A nanobody against the Vibrio toxin RelE

A phenylalanine on a strand near the N-terminus marks this site on the Vibrio addiction module toxin RelE, with a loop just beyond it and a helix nearby.

Target sequence: MTRKVFLSNFTDWTTPSNSQLVQDLKQYFQQKELPTSIGRDAPLNRPKDALFAGLMHIHIGDFNEVTYQYYRTSDDWIIYASGLYTDSVLLIDVLSPNAHSRAEQMDLMNQYIKLADEFRNKL

Starting nanobody: QVQLVESGGGLVQPGGSLRLSCAASGFTFSRYVMGWFRQDPGKEREFVAALDPFGGSTAYADSVKGRFTISRDNAKNTLYLQMNNPKPEDTAVYYCARQRFIYVLDDLSLYGYWGQGTQVTVSS

Predicted structure:
Amino acid sequence: MTRKVFLSNFTDWTTPSNSQLVQDLKQYFQQKELPTSIGRDAPLNRPKDALFAGLMHIHIGDFNEVTYQYYRTSDDWIIYASGLYTDSVLLIDVLSPNAHSRAEQMDLMNQYIKLADEFRNKL
Amino acid sequence: QVQLVESGGGLVQPGGSLRLSCAASGFTFSRYVMGWFRQDPGKEREFVAALDPFGGSTAYADSVKGRFTISRDNAKNTLYLQMNNPKPEDTAVYYCARQRFIYVLDDLSLYGYWGQGTQVTVSS
Repeated sequence: MTRKVFLSNFTDWTTPSNSQLVQDLKQYFQQKELPTSIGRDAPLNRPKDALFAGLMHIHIGDFNEVTYQYYRTSDDWIIYASGLYTDSVLLIDVLSPNAHSRAEQMDLMNQYIKLADEFRNKL
Repeated sequence: QVQLVESGGGLVQPGGSLRLSCAASGFTFSRYVMGWFRQDPGKEREFVAALDPFGGSTAYADSVKGRFTISRDNAKNTLYLQMNNPKPEDTAVYYCARQRFIYVLDDLSLYGYWGQGTQVTVSS
């Protein structure tokens, strides 16, 4: 079943680089392909409300020489939310550079949580 | 508060033209999918046209293709519908609408914010 890929308005997805990322992410989510720009895909575990809201992050980079997705790690992330009752995702942000340290900023994480909650409640 | 206010409706003769406007406020207009719908009394709202923020991808209902043109002016936060060669079948209340999230253009269920509508009447 093809996953639906929604875009939030938190980020301007119309820039050339972000538009390319959207194309790569559609290949990943909808066509079950692994573009070389797409790495580890895992939940955001902190704070616990991020986990409960279904927030996820995908590492992005140039992973030509890293075969297994789990080991494709970087400090540049896509933030997305998974649907609770639907086969859908919401792309929220391109968190780059310094994703690890910026993800500890609670004001930012609370904005992501709010968007993820809206997504699950409205879709 | 998201607000959408339509204007420009009225009586038009077949073969003439009319331009509808939708003034938007309370959100970053340039980032959203916007659309026009229309409704006859007692019927579901019908998709007319939509425009995405990604450089002008548009969708039109088959019944209006080649006659209507959707456009936007991001500097004025205004969405437009140019109605050329209108037909009596185009008579309806026309609504401006904004999607909640970006996905497909023509799915009514994705539009969560609506104006109050403007009446267009095409004389027979």

All structures and binding outcomes here were computed, not measured. Nanobody residues are numbered sequentially, without an antibody scheme. Every replacement was made in the binder, on the best design so far.

Mutant 1 was Phe54Asp+Tyr103Trp. In CDR2, Phe54 had rested against target Leu7, Trp13 and Thr14; in CDR3, Tyr103 had met target Lys4 and Phe6. The predicted effect was a large impairment. No reliable complex emerged. A charge near nonpolar groups or an oversized ring could have been responsible.

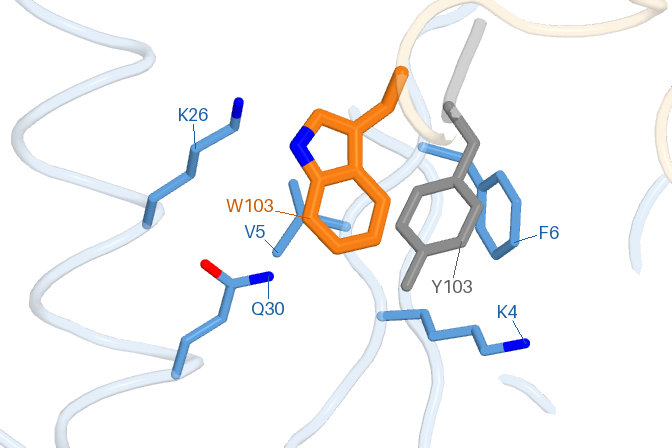
Tyr103Trp near target Lys4, Val5 and Phe6, with the old side chain gray, the new one orange and target residues blue. These views use one predicted model apiece and draw its polar contacts as dashes; some don't hold up in repeat predictions, and the text doesn't count them.

Mutant 2, Phe54Leu, changed only the ring lying against target Leu7, Trp13 and Thr14. Introducing it decreased predicted affinity. The binder's placement became uncertain, leaving the cause unclear, but hydrophobic character alone was apparently insufficient here.

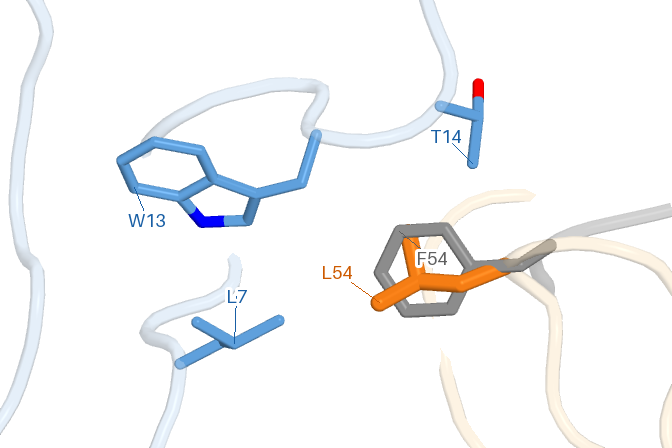
Phe54Leu beside target Leu7, Trp13 and Thr14.

Mutant 3, Tyr103Met, replaced the ring against target Lys4 and Phe6. Modelling suggested much looser binding than for the starting design, with no dependable arrangement of the partners. Flexible methionine may have been a poor substitute for a flat ring against the strand.

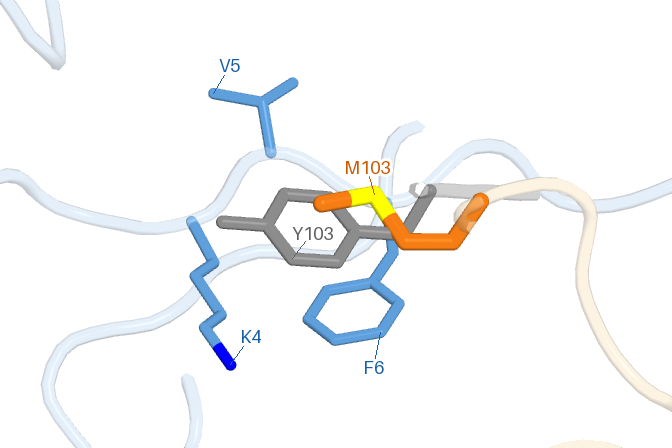
Tyr103Met beside target Lys4, Val5 and Phe6.

Mutant 4 was Phe54Arg+Ile102Thr. Phe54 had touched target Leu7, Trp13 and Thr14, while Ile102 in CDR3 had met target Leu7 through both packing and a backbone-to-backbone hydrogen bond. Predicted binding dropped sharply, and the complex was poorly defined. Both replacements put polar groups near that leucine, so either might have hurt.

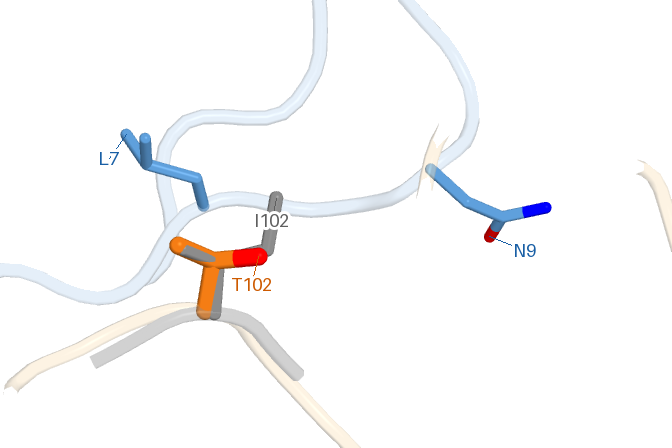
Ile102Thr near target Leu7 and Asn9.

Mutant 5, Tyr32Thr+Phe54Thr, exchanged two rings: Tyr32 in CDR1, against target Asn9, and Phe54, against target Leu7, Trp13 and Thr14. The prediction was a large improvement, making this the best design so far. Thr32 only grazed target Asn9, Thr54 kept just target Thr14, and binder Arg31 lost its hydrogen bond to the Asn9 backbone. Sparser contacts did not explain the gain. Smaller side chains perhaps let the binder settle more comfortably, though neither replacement was tested alone.

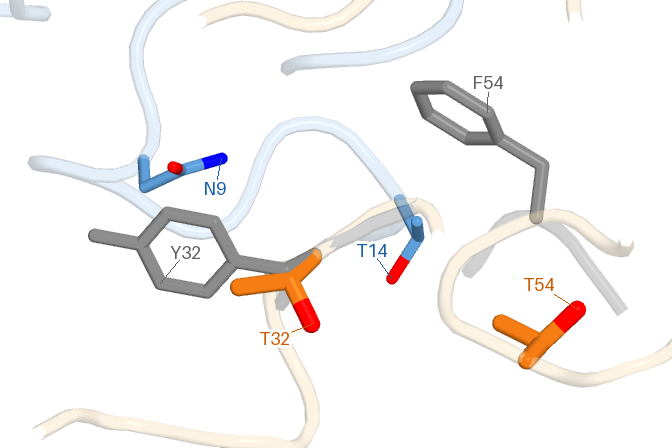
Tyr32Thr+Phe54Thr near target Asn9 and Thr14, with the old binder laid onto the new pose.

Mutant 6, Tyr103Gln, replaced a ring that now spanned target Lys4, Val5 and Phe6. This decreased computed affinity. Glutamine retained only the Phe6 contact, suggesting that tyrosine's broader coverage of the strand was useful.

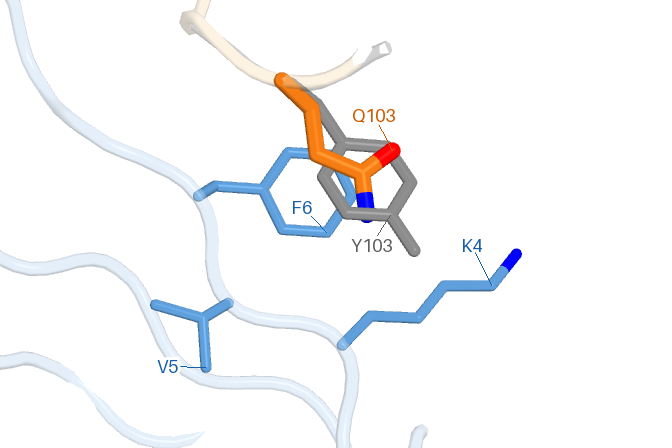
Tyr103Gln beside target Lys4, Val5 and Phe6.

Mutant 7 was Arg31Tyr, in CDR1. Arg31 had touched target Thr11 and formed hydrogen bonds from its backbone to target Asn9 and to the backbone of target Phe10. The modelled complex indicated much tighter binding, and the replacement was carried forward alongside both threonines. Tyr31 gave up those bonds but lay along target Asn9, Phe10, Thr11 and Asp12. Binder Thr32 now packed against target Asn9, and binder Gln99 gained a backbone hydrogen bond to it. The broad ring probably helped seat the binder on this loop.

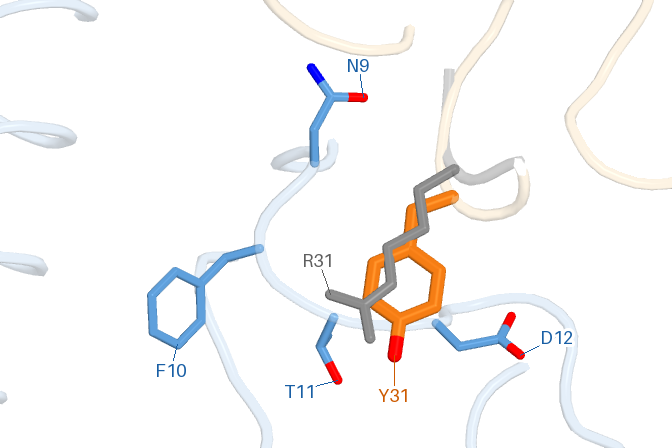
Arg31Tyr beside target Asn9, Phe10, Thr11 and Asp12.

Mutant 8, Ile102Lys+Tyr113Lys, altered CDR3 twice. Ile102 had packed and hydrogen-bonded with target Leu7, whereas Tyr113 had only brushed target Glu118. Predicted binding fell steeply, and no trustworthy complex was obtained. A charge beside the leucine was a plausible cause, but the two effects could not be separated.

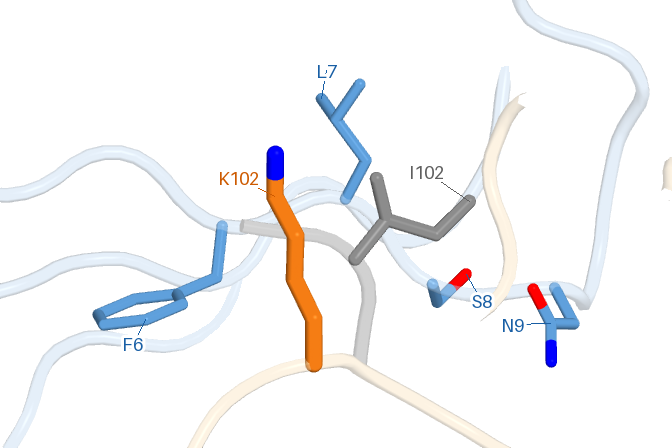
Ile102Lys near target Phe6, Leu7, Ser8 and Asn9.

Mutant 9, Tyr31Val+Ile102Val, replaced the ring along target Asn9 to Asp12 and the isoleucine against target Leu7. A large impairment was predicted. Val31 reached only target Asn9 and Asp12, while Val102 kept both its packing and its backbone bond to Leu7. Reduced loop coverage was the visible loss, although the shorter residue at 102 may also have contributed.

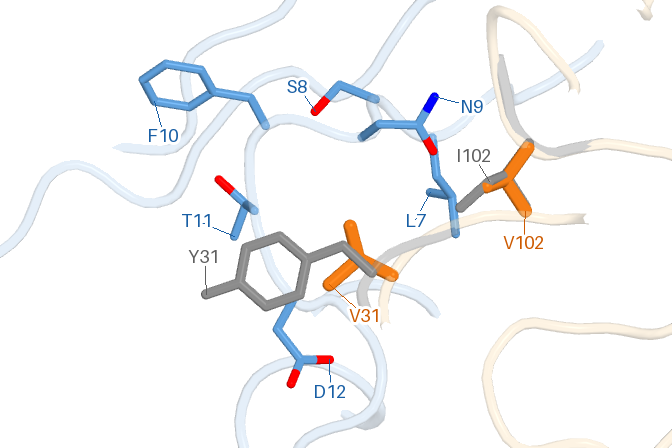
Tyr31Val+Ile102Val near target Leu7 through Asp12.

Mutant 10 was Ile102Val+Tyr103Gln, at neighbors that had covered target Leu7 and target Lys4 to Phe6, respectively. Introducing the pair greatly decreased predicted affinity. Val102 preserved the Leu7 contacts, and Gln103 touched Phe6 and hydrogen-bonded to the target Val5 backbone. Binder Leu110 also reached Phe6, and binder Tyr113 gained a hydrogen bond to target Glu118. These additions apparently could not offset weaker packing. Tyr103Gln alone had cost less, hinting at a penalty for valine, though that test preceded Arg31Tyr.

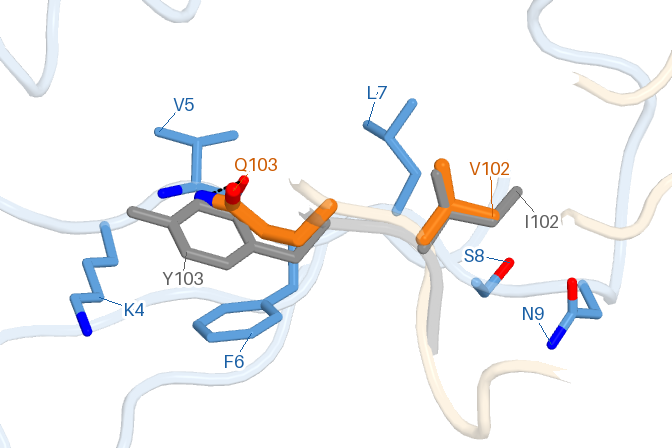
Ile102Val+Tyr103Gln along target Lys4 through Asn9.

Mutant 11, Thr32Ile, changed the small residue against target Asn9. Modelling pointed to much looser binding and could not place the binder with certainty. Like the original tyrosine, isoleucine may have been too bulky beside this polar target residue.

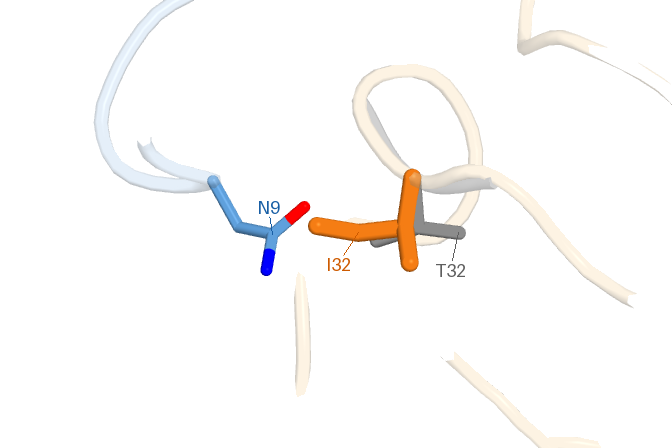
Thr32Ile near target Asn9, with the mutant laid onto the earlier design's pose.

Mutant 12, Tyr31Asn+Tyr103Thr, replaced the rings covering target Asn9 to Asp12 and target Lys4 to Phe6. Expected binding dropped sharply, with no well-defined complex. Small polar side chains probably covered too little of these surfaces, though each one's share was unknown.

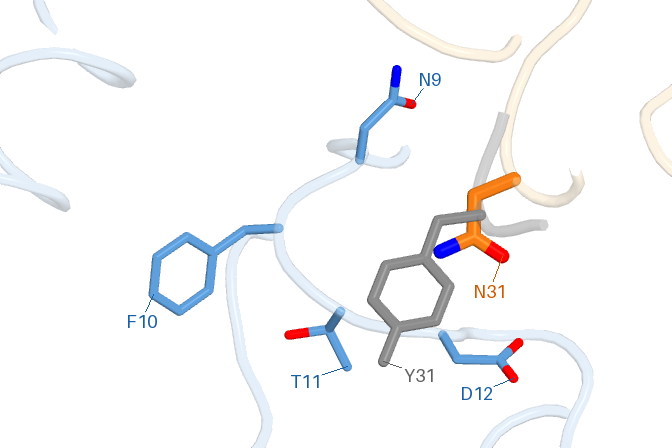
Tyr31Asn beside target Asn9, Phe10, Thr11 and Asp12.

Mutant 13 was Pro53Phe, at a CDR2 proline resting against target Thr14. The computed result was a large impairment. Phe53 found no consistent partner on the target. Binder Tyr31 also lost target Phe10, and binder Thr32 and Gln99 lost their packing and hydrogen bond, respectively, with target Asn9. Extra bulk, or the loss of proline's rigidity, may have unsettled the neighboring loops.

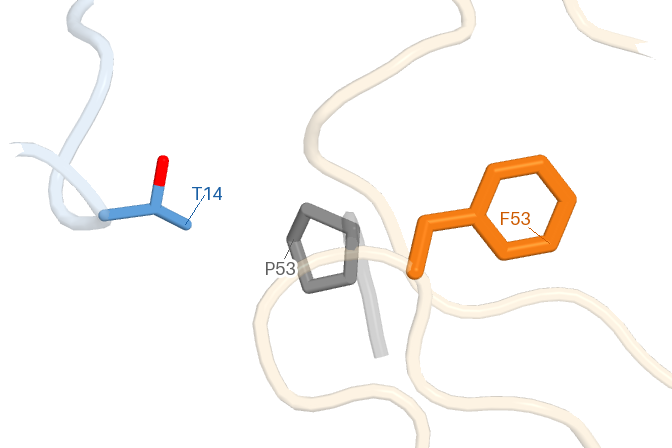
Pro53Phe near target Thr14.

Mutant 14, Ile102Ser, changed only the residue that packed and hydrogen-bonded with target Leu7. It greatly decreased predicted affinity. The backbone bond survived but the packing vanished, the clearest indication that this position needed nonpolar bulk as well.

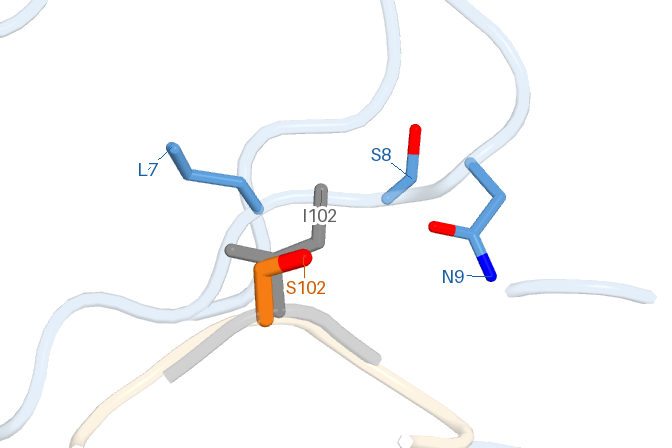
Ile102Ser near target Leu7, Ser8 and Asn9.

Mutant 15 was Arg100Phe+Tyr103Gly. Arg100 in CDR3 had packed against target Glu118 and Lys122, forming a salt bridge with the former despite the latter's like charge, and its backbone had bonded to target Asn9. Tyr103 had covered target Lys4 to Phe6. The model suggested looser binding than for the best design so far. Phe100 kept the Asn9 bond and Lys122 packing but lost Glu118. Gly103 scarcely reached target Phe6, which lost binder Phe101 and gained binder Leu110. Losing the salt bridge and strand coverage probably outweighed any relief from charge repulsion.

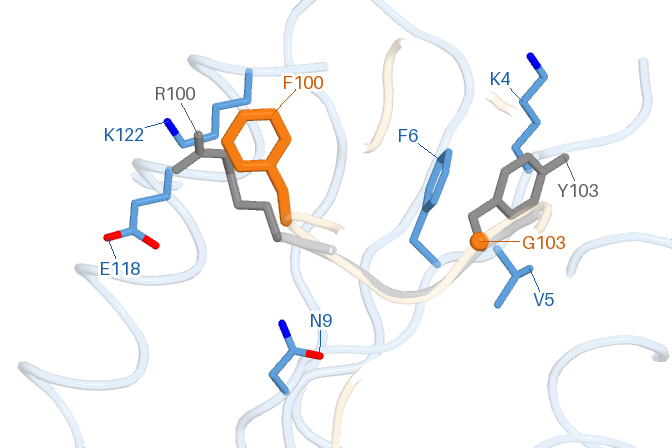
Arg100Phe+Tyr103Gly near target Lys4 to Phe6, Asn9, Glu118 and Lys122.

The best design overall was mutant 7, carrying Arg31Tyr+Tyr32Thr+Phe54Thr. It had a confidently modelled interface and was predicted to bind far better than the starting nanobody.

Final sequence: QVQLVESGGGLVQPGGSLRLSCAASGFTFSYTVMGWFRQDPGKEREFVAALDPTGGSTAYADSVKGRFTISRDNAKNTLYLQMNNPKPEDTAVYYCARQRFIYVLDDLSLYGYWGQGTQVTVSS

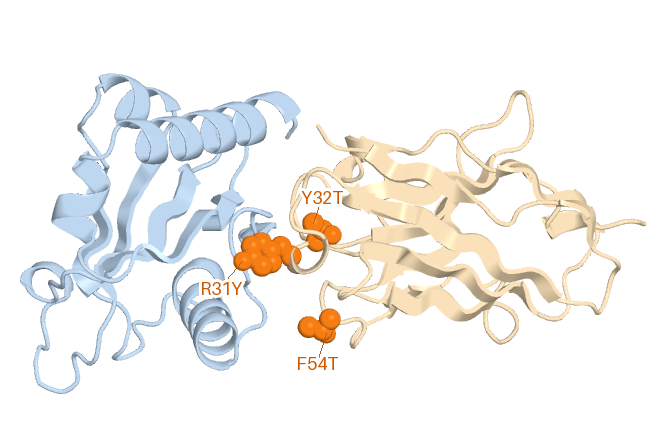
The final complex, with the target pale blue, the binder pale orange and side chains that differ from the start as orange spheres.

Along the target's strand, the predictions favored binder Tyr103 over Lys4 to Phe6, and Ile102 against Leu7, supplying both nonpolar packing and a backbone bond. Binder Phe101, never replaced, linked target Phe6 and Leu90 with the helix residues Glu118 and Phe119 and nearby Leu123. Binder Arg100 paired with target Glu118, though its value was not isolated.

At the target's loop, the predictions favored a broad ring at binder position 31, small Thr32 beside target Asn9, and compact Pro53 and Thr54 against target Thr14, with the threonines supported only as a pair. They argued against bulk at binder positions 32 and 53, shorter or polar residues at 102, and giving up the tyrosine at 31 or 103.